An isoleucine just after the first methionine of integration host factor subunit beta offers a binder an unusual foothold, a nonpolar side chain at the very start of the chain. The target, a subunit of a DNA-bending protein from Alphaproteobacteria, also presents a cluster of phenylalanines and strands rich in lysine and arginine. All structures and binding outcomes here are predictions, with no affinity measurements behind them.

Target sequence: MIKSELVLRIAEQNPHLYQRDVENIVNAILDTIVDALARGDRVELRGFGAFSVKKRDARIGRNPRTGETVPVSEKVIPVFKTGKEMRLRLNGGSSASGTAGGEQTQPAIAARAVD

Starting binder sequence: SEAEEPTGMLIPAVVERGYNYLRSLLRDMEERGEPEDDIEDVREIIAGHEEGLRLIMMFIRRAQ

Modelled complex:
Amino acid sequence: MIKSELVLRIAEQNPHLYQRDVENIVNAILDTIVDALARGDRVELRGFGAFSVKKRDARIGRNPRTGETVPVSEKVIPVFKTGKEMRLRLNGGSSASGTAGGEQTQPAIAARAVD
Amino acid sequence: SEAEEPTGMLIPAVVERGYNYLRSLLRDMEERGEPEDDIEDVREIIAGHEEGLRLIMMFIRRAQ
């Protein structure tokens, strides 16, 4: 839904481009950002929040329905948290902190990009 | 290319992409019968994306 609205807005500003071409460009940009996150980079979105990655190590888990053990593969899980500044603006400014830092967690993969 | 892209909409598009990936991941975890604690943790992360997306869109629409 949101991606589709982004595509439409870009297509409106560039009427000489087919919508399919705009969609391909948007997907390429989004894939680049997702790849950076997958490498463990933290992405600060000043005024909005931050993306980070939660890495789960492989392990042996247990199926809650059967009680049987199940192998759980390693996972890289994107986490988004809204910043205090945005919460402040939307909620009438009642937050105690006015600084948008977005320090949600330290990246598990030791991202080389700094906030 | 015509890279004059609305910066305000890129942010929620990134959040939406993470949301869609997490929904697919959750479905796979449920089908494999992965531990309930792991599944519930992913559900909470999905809810964080949903809330974040809603708040971002409210902010963008106010800034019109």
């Amino acid at each position: 839904m949101i991606k589709s609205e982004l595509v439409l807005r870009i297509a409106e500003q560039n009427p000489h481009l087919y919508q399919r071409d705009v969609e391909n460009i948007v997907n390429a940009i989004l894939d680049t950002i997702v790849d950076a996150l997958a490498r463990g980079d933290r992405v600060e979105l000043r005024g909005f929040g931050a993306f980070s990655v939660k890495k789960r190590d492989a392990r042996i888990g247990r199926n809650p329905r059967t009680g049987e053990t199940v192998p759980v593969s390693e996972k890289v899980i994107p986490v988004f948290k809204t910043g205090k500044e945005m919460r402040l603006r939307l909620n009438g400014g009642s937050s105690a902190s006015g600084t948008a830092g977005g320090e949600q967690t330290q990246p598990a993969i030791a991202a080389r990009a700094v906030d | 290319s015509e890279a004059e892209e609305p910066t305000g909409m890129l942010i929620p598009a990134v959040v939406e992409r993470g949301y869609n990936y997490l929904r697919s991941l959750l479905r796979d975890m449920e089908e494999r019968g992965e531990p309930e604690d792991d599944i519930e943790d992913v559900r909470e992360i999905i809810a964080g994306h949903e809330e974040g997306l809603r708040l971002i869109m409210m902010f963008i629409r106010r800034a019109q």

The minibinder has 64 residues, arranged as two helices joined by a loop. Each variant is compared with the baseline, the best design up to that point.

G33T alters a glycine in the binder's loop that only grazes target Asn63 and Val70. The substitution is predicted to be neutral and is not retained. Threonine makes the same glancing contacts, which suggests that there is room for a small side chain here but little for it to grip.

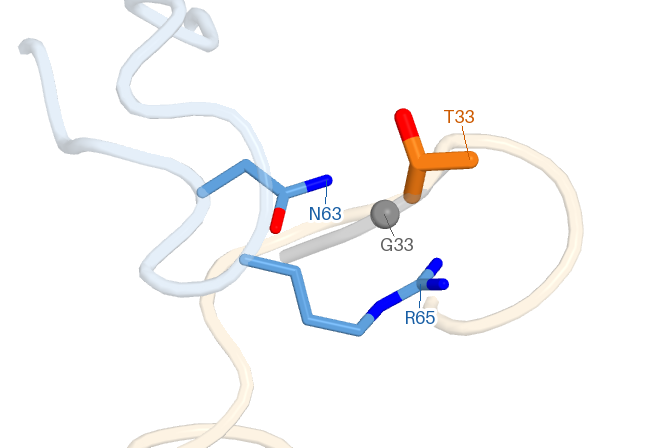
G33T is shown with the old residue in gray, the new side chain in orange, and target Asn63 and Arg65 in blue. Dashes in these pictures mark polar contacts in a single prediction; only those that persist from model to model count as bonds in the text.

E34L/H49I replaces binder Glu34, which forms a salt bridge with target Lys75, and binder His49, which rests against target Val79 and Phe80. The pair is predicted to be severely damaging, and the baseline stands. The variant cannot be placed reliably on the target, so its contacts are unknown. Both substitutions trade polar groups for plain hydrocarbon, and either could be responsible.

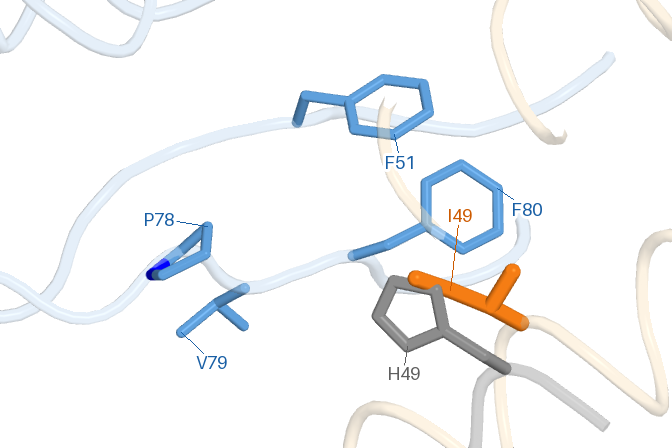
H49I is shown with target Phe51, Pro78, Val79 and Phe80.

T7M/V14A changes the binder's first helix, where Thr7 has no lasting contact and Val14 lies against target Ile33 and Phe51. The predicted effect is positive, and both substitutions enter the baseline. Met7 brushes target Ile29, Ala14 keeps only the Phe51 contact, and binder Leu10 exchanges target Ile33 for Leu6. A longer side chain at one point and a shorter one at another may let the helix settle differently, although their contributions cannot be separated.

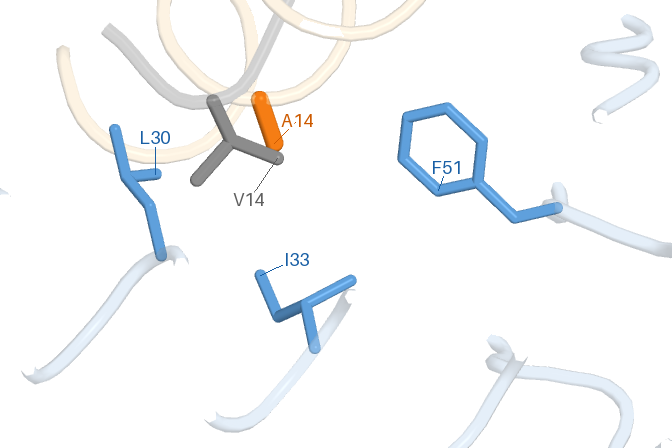
V14A is shown with target Leu30, Ile33 and Phe51.

E5I/P6I places isoleucines near the start of that helix, where Glu5 has no steady partner and Pro6 touches target Gln13. The pair is predicted to be tolerated, without enough benefit to be kept. Ile5 skims target Arg9 and Ile6 meets target Ile10. The added nonpolar contact may be too peripheral to matter, or the substitutions may offset each other.

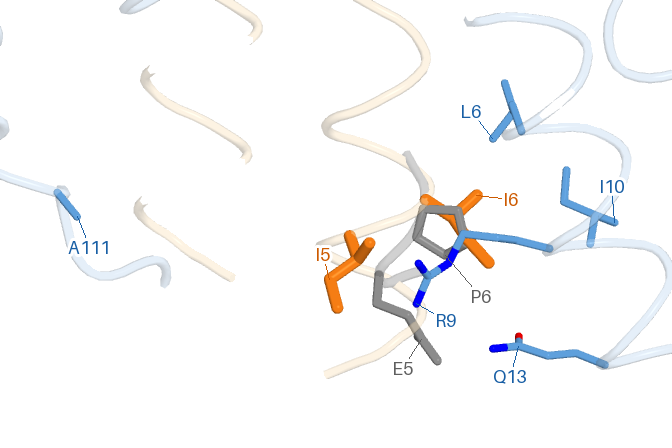
E5I/P6I is shown with target Leu6, Arg9, Ile10, Gln13 and Ala111.

E5I/A63Y alters opposite ends of the binder, at a glutamate and an alanine that both lack steady target contacts. This variant is expected to be a stronger binder and becomes the baseline. Ile5 now sits against target Ile10, while Tyr63 lies along target Arg89 and hydrogen-bonds to its backbone. Binder Arg62 also gains a hydrogen bond to the backbone of target Leu90. Both substitutions plausibly extend the edges of the interface, and neither can take sole credit.

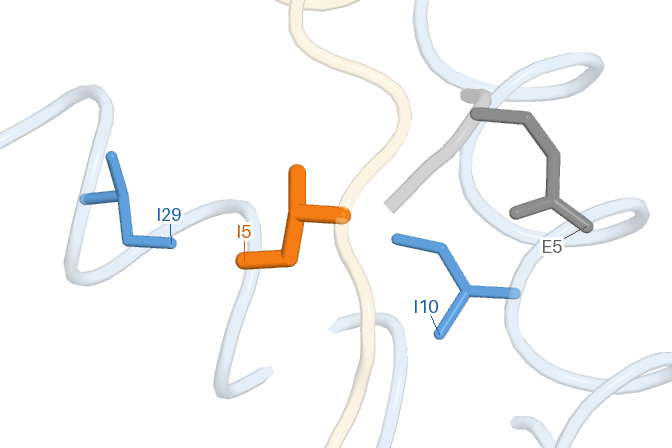
E5I is shown with target Ile10 and Ile29, with the old binder superimposed on the new pose.

G33V/H49M replaces the loop glycine, which lightly touches target Arg62, Asn63, Pro64 and Val70, and the histidine beside target Val79 and Phe80. The combination is expected to hurt greatly and is dropped. No dependable arrangement of the complex emerges. Valine may strain the loop, but the similarly branched threonine is tolerated there, so suspicion falls more on the loss of binder His49.

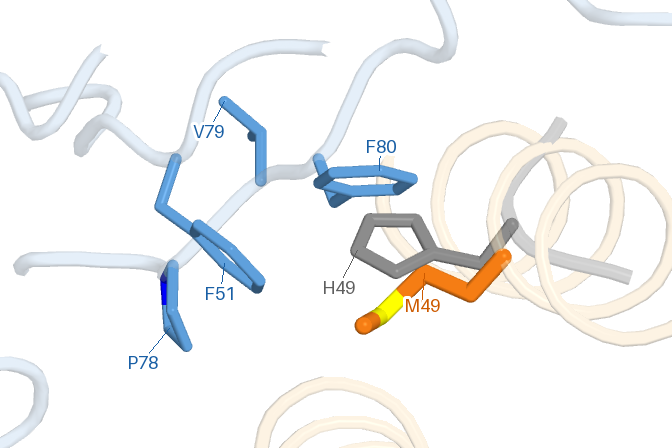
H49M is shown with target Phe51, Pro78, Val79 and Phe80.

E16V/E34I removes two binder carboxylates. Glu16 touches target Ile2 and hydrogen-bonds to the backbone of Ile2 and Lys3, while Glu34 contacts target Val72 and pairs with Lys75. The predicted effect is negative, so both glutamates stay. Val16 scarcely reaches Ile2, and Ile34 keeps the Val72 contact without the salt bridge. A carboxylate suits both the exposed backbone amides at the start of a helix and the charge of a lysine, so either loss could explain the result.

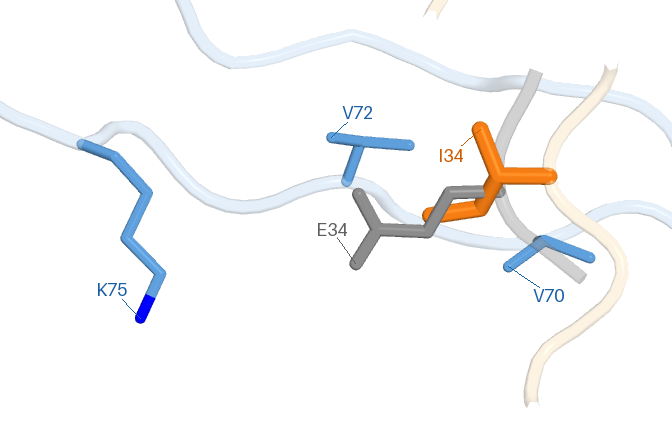
E34I is shown with target Val70, Val72 and Lys75.

P12Y replaces a proline in the binder's first helix that contacts target Ile2. This single substitution is predicted to be highly advantageous and is carried forward. Tyr12 meets the same isoleucine, while elsewhere binder Met7 reaches target Phe48, binder Met9 reaches Ile2, and binder Glu51 pairs with target Arg87. The aromatic ring probably covers Ile2 more fully. Removing proline also restores a backbone amide hydrogen, which may make the helix more regular.

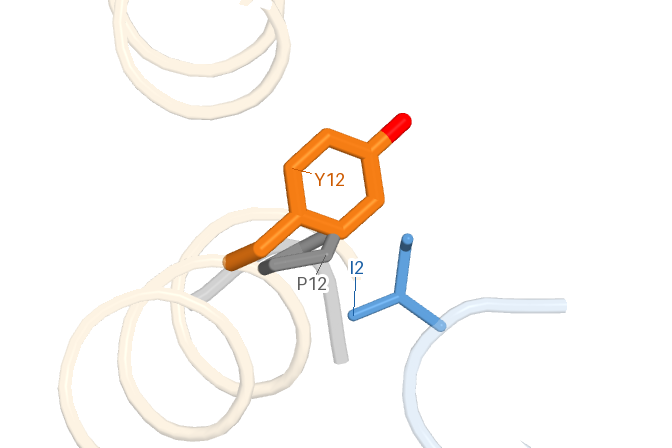
P12Y is shown with target Ile2.

D41E/H49V changes the second helix, where Asp41 forms a salt bridge with target Arg56 and His49 contacts target Val79 and Phe80. The variant is expected to be a much weaker binder and is set aside. Glu41 pairs with both Lys54 and Arg56 of the target, whereas Val49 keeps Phe80 but loses Val79. Since charge pairing survives, the histidine is the likelier loss. Its flat, polar ring may fit this strand better than isoleucine, methionine or valine, though it is never replaced alone.

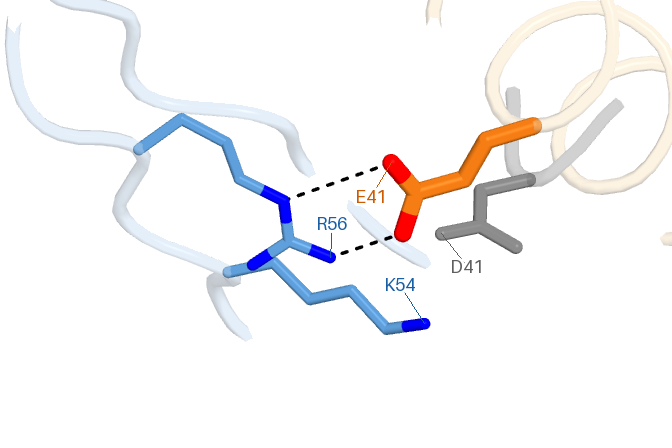
D41E is shown with target Lys54 and Arg56.

I46M/R62Q exchanges binder Ile46, which has no persistent target contact, and Arg62, which leans on target Leu90. The pair is predicted to be neutral, leaving the baseline unchanged. Neither new side chain engages the target steadily, suggesting that the arginine's contact is dispensable in this setting.

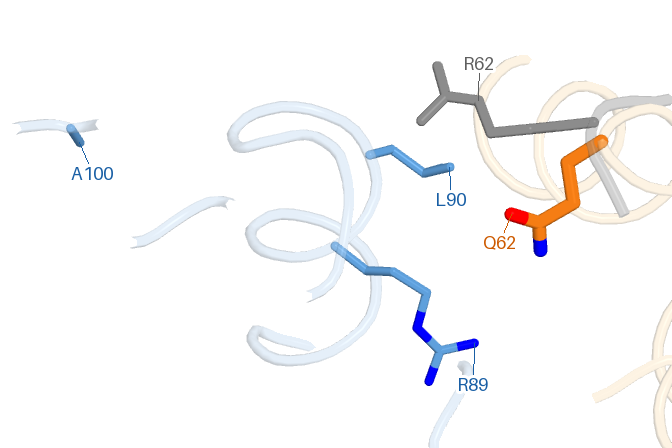
R62Q is shown with target Arg89, Leu90 and Ala100.

E34M/L55K replaces the glutamate paired with target Lys75 and a second-helix leucine that lies against target Thr82 and Leu90. The change is predicted to be deleterious and is not adopted. Met34 touches target Val72 but cannot form the salt bridge. Lys55 keeps the leucine's neighbors while bringing a positive charge close to target Arg87. Lost attraction and added repulsion are both plausible costs on this basic surface.

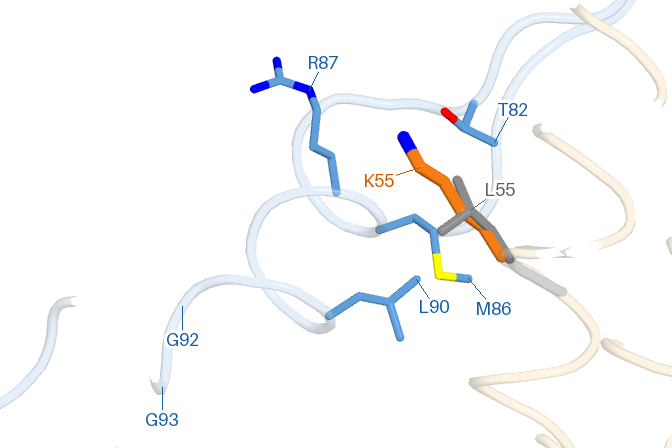
L55K is shown with target Thr82, Met86, Arg87, Leu90, Gly92 and Gly93.

A13L/D38E enlarges binder Ala13, which touches target Leu30, and Asp38, which pairs with target Arg59. The substitutions are expected neither to help nor to hurt, and the baseline stands. Leu13 spans target Ile2, Lys3 and Leu30, and Glu38 preserves the salt bridge. The contacts do not explain why the broader packing brings no predicted gain.

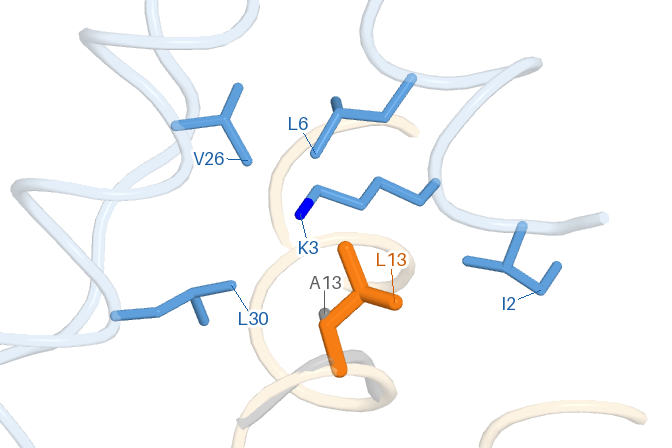
A13L is shown with target Ile2, Lys3, Leu6, Val26 and Leu30.

P6I/R43K replaces binder Pro6, now in faint contact with target Leu6 and Arg9, and Arg43, which has no steady partner on the target. The pair is expected to hurt and is discarded. Ile6 settles against Leu6, Lys43 remains unengaged, and binder Glu2 gains interactions with target Arg9 and Gln13. These contacts do not account for the decline, although neither variant containing P6I improves on its baseline.

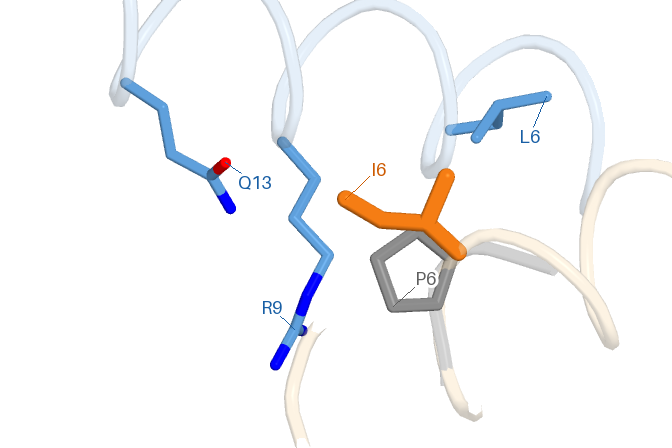
P6I is shown with target Leu6, Arg9 and Gln13.

I11S/A13L shrinks binder Ile11, which lies against target Leu45 and Phe48, and enlarges Ala13 beside target Leu30. The combination is predicted to be beneficial, and both substitutions are kept. Ser11 retains the isoleucine's neighbors, and Leu13 again adds target Ile2 and Lys3. Binder Ala14 gains target Ile33, and binder Ile56 gains target Phe48 and Met86. Because A13L is neutral alongside D38E, the gain may depend on the serine or on the pairing, perhaps because less bulk at position 11 lets nearby side chains close in.

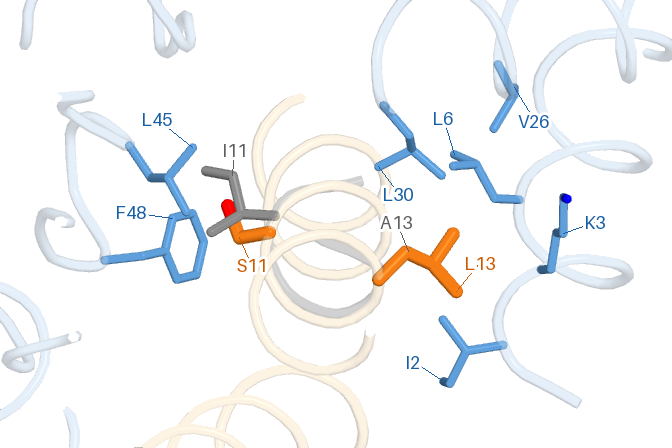
I11S/A13L is shown with target Ile2, Lys3, Leu6, Val26, Leu30, Leu45 and Phe48.

L22W/E36Y introduces aromatic rings at binder Leu22, which contacts target Pro78, and Glu36, which has no stable contact. The predicted effect is strongly negative, and neither is retained. Trp22 still meets Pro78, and the backbone of Tyr36 hydrogen-bonds to that of target Arg62. However, binder Tyr21 loses its hold on target Val76 and Pro78, and binder Leu25 leaves target Lys75. The bulky tryptophan may displace its neighbors, and removing an acid near the basic strands may add to the cost.

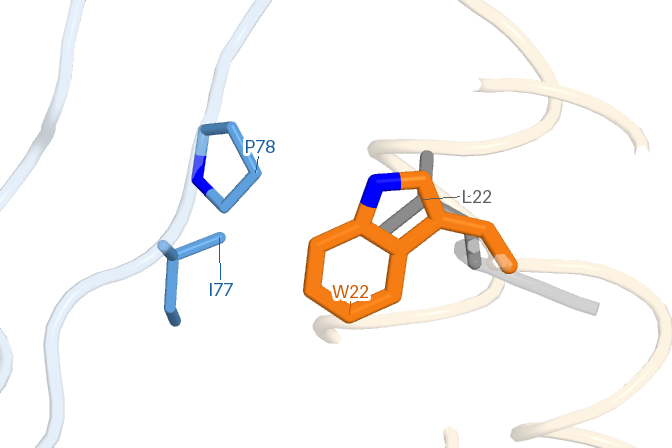
L22W is shown with target Ile77 and Pro78.

M9K/R62K replaces binder Met9, nestled among target Ile2, Glu5, Leu6 and Arg9, and binder Arg62, which touches target Leu90 and hydrogen-bonds to its backbone. This variant is expected to be a weaker binder, so the baseline holds. Lys9 preserves much of the packing but puts its charge near target Arg9, while Lys62 only grazes target Arg89 and Leu90. The earlier tolerance of glutamine at position 62 points toward repulsion at position 9, though the lost hydrogen bond may also matter.

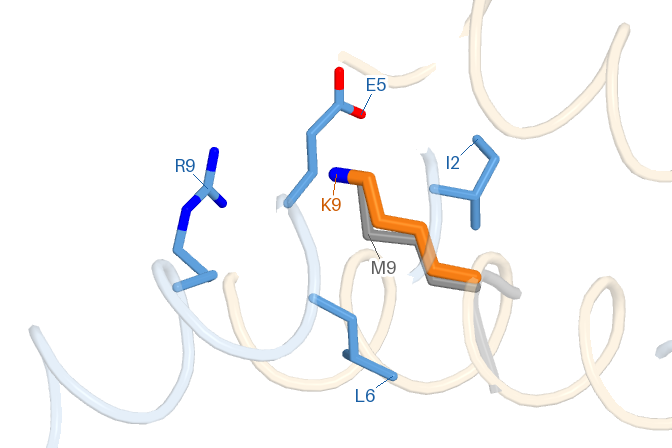
M9K is shown with target Ile2, Glu5, Leu6 and Arg9.

I60E changes a residue near the end of the second helix that makes only slight contact with target Ile2. The substitution is predicted to be damaging and is left out. Glu60 brushes target Phe48, while binder Glu4 loses its salt bridge with target Arg89 and binder Met58 loses contact with target Leu90. A carboxylate in these nonpolar surroundings probably gives up hydration without finding a partner.

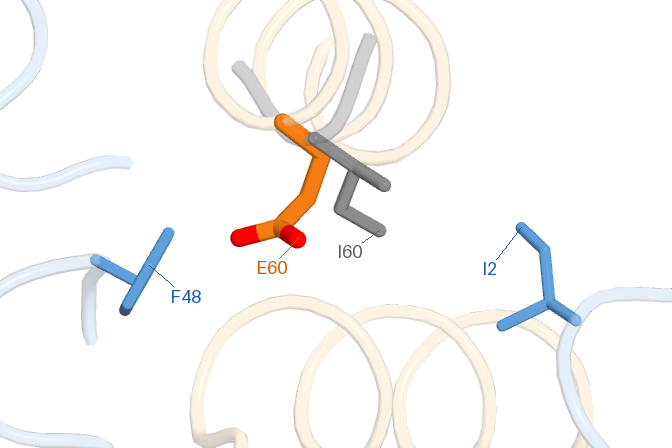
I60E is shown with target Ile2 and Phe48.

The best design overall is the baseline established by I11S/A13L. It carries E5I/T7M/I11S/P12Y/A13L/V14A/A63Y and is expected to be a much stronger binder than the starting design.

Its sequence is: SEAEIPMGMLSYLAVERGYNYLRSLLRDMEERGEPEDDIEDVREIIAGHEEGLRLIMMFIRRYQ

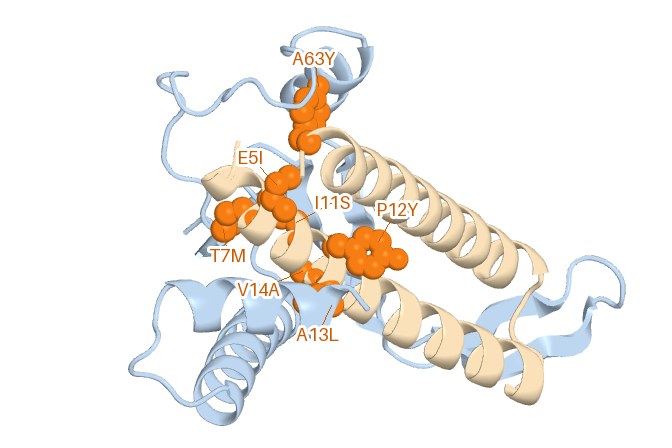
The whole final complex is shown with the target in pale blue, the binder in pale orange, and the side chains that differ from the start as orange spheres.

The predictions favor a binder that covers the target's helical region and phenylalanines with well-fitted, mostly nonpolar side chains. Binder Met9, Tyr12 and Leu13 gather around target Ile2, with tyrosine at position 12 the only substitution shown to be favorable by itself. Binder Met7, Ile56 and Phe59 meet target Phe48, while Ile5 and Tyr63 extend the edges. Larger is not always better, since small residues at binder positions 11 and 14 belong to favored pairs.

Along the target's strands, the predictions favor keeping binder His49 against Val79 and Phe80, binder Tyr21 and Leu22 against Pro78, and binder Glu34 paired with Lys75, although the evidence comes from paired substitutions. Acids at binder positions 38 and 41 complement target Arg59 and Arg56. The changes to avoid, on the same predicted evidence, are nonpolar replacements for binder Glu16, Glu34 or His49, lysine at positions 9 or 55 beside target arginines, aromatic rings at 22 and 36 together, and glutamate at position 60.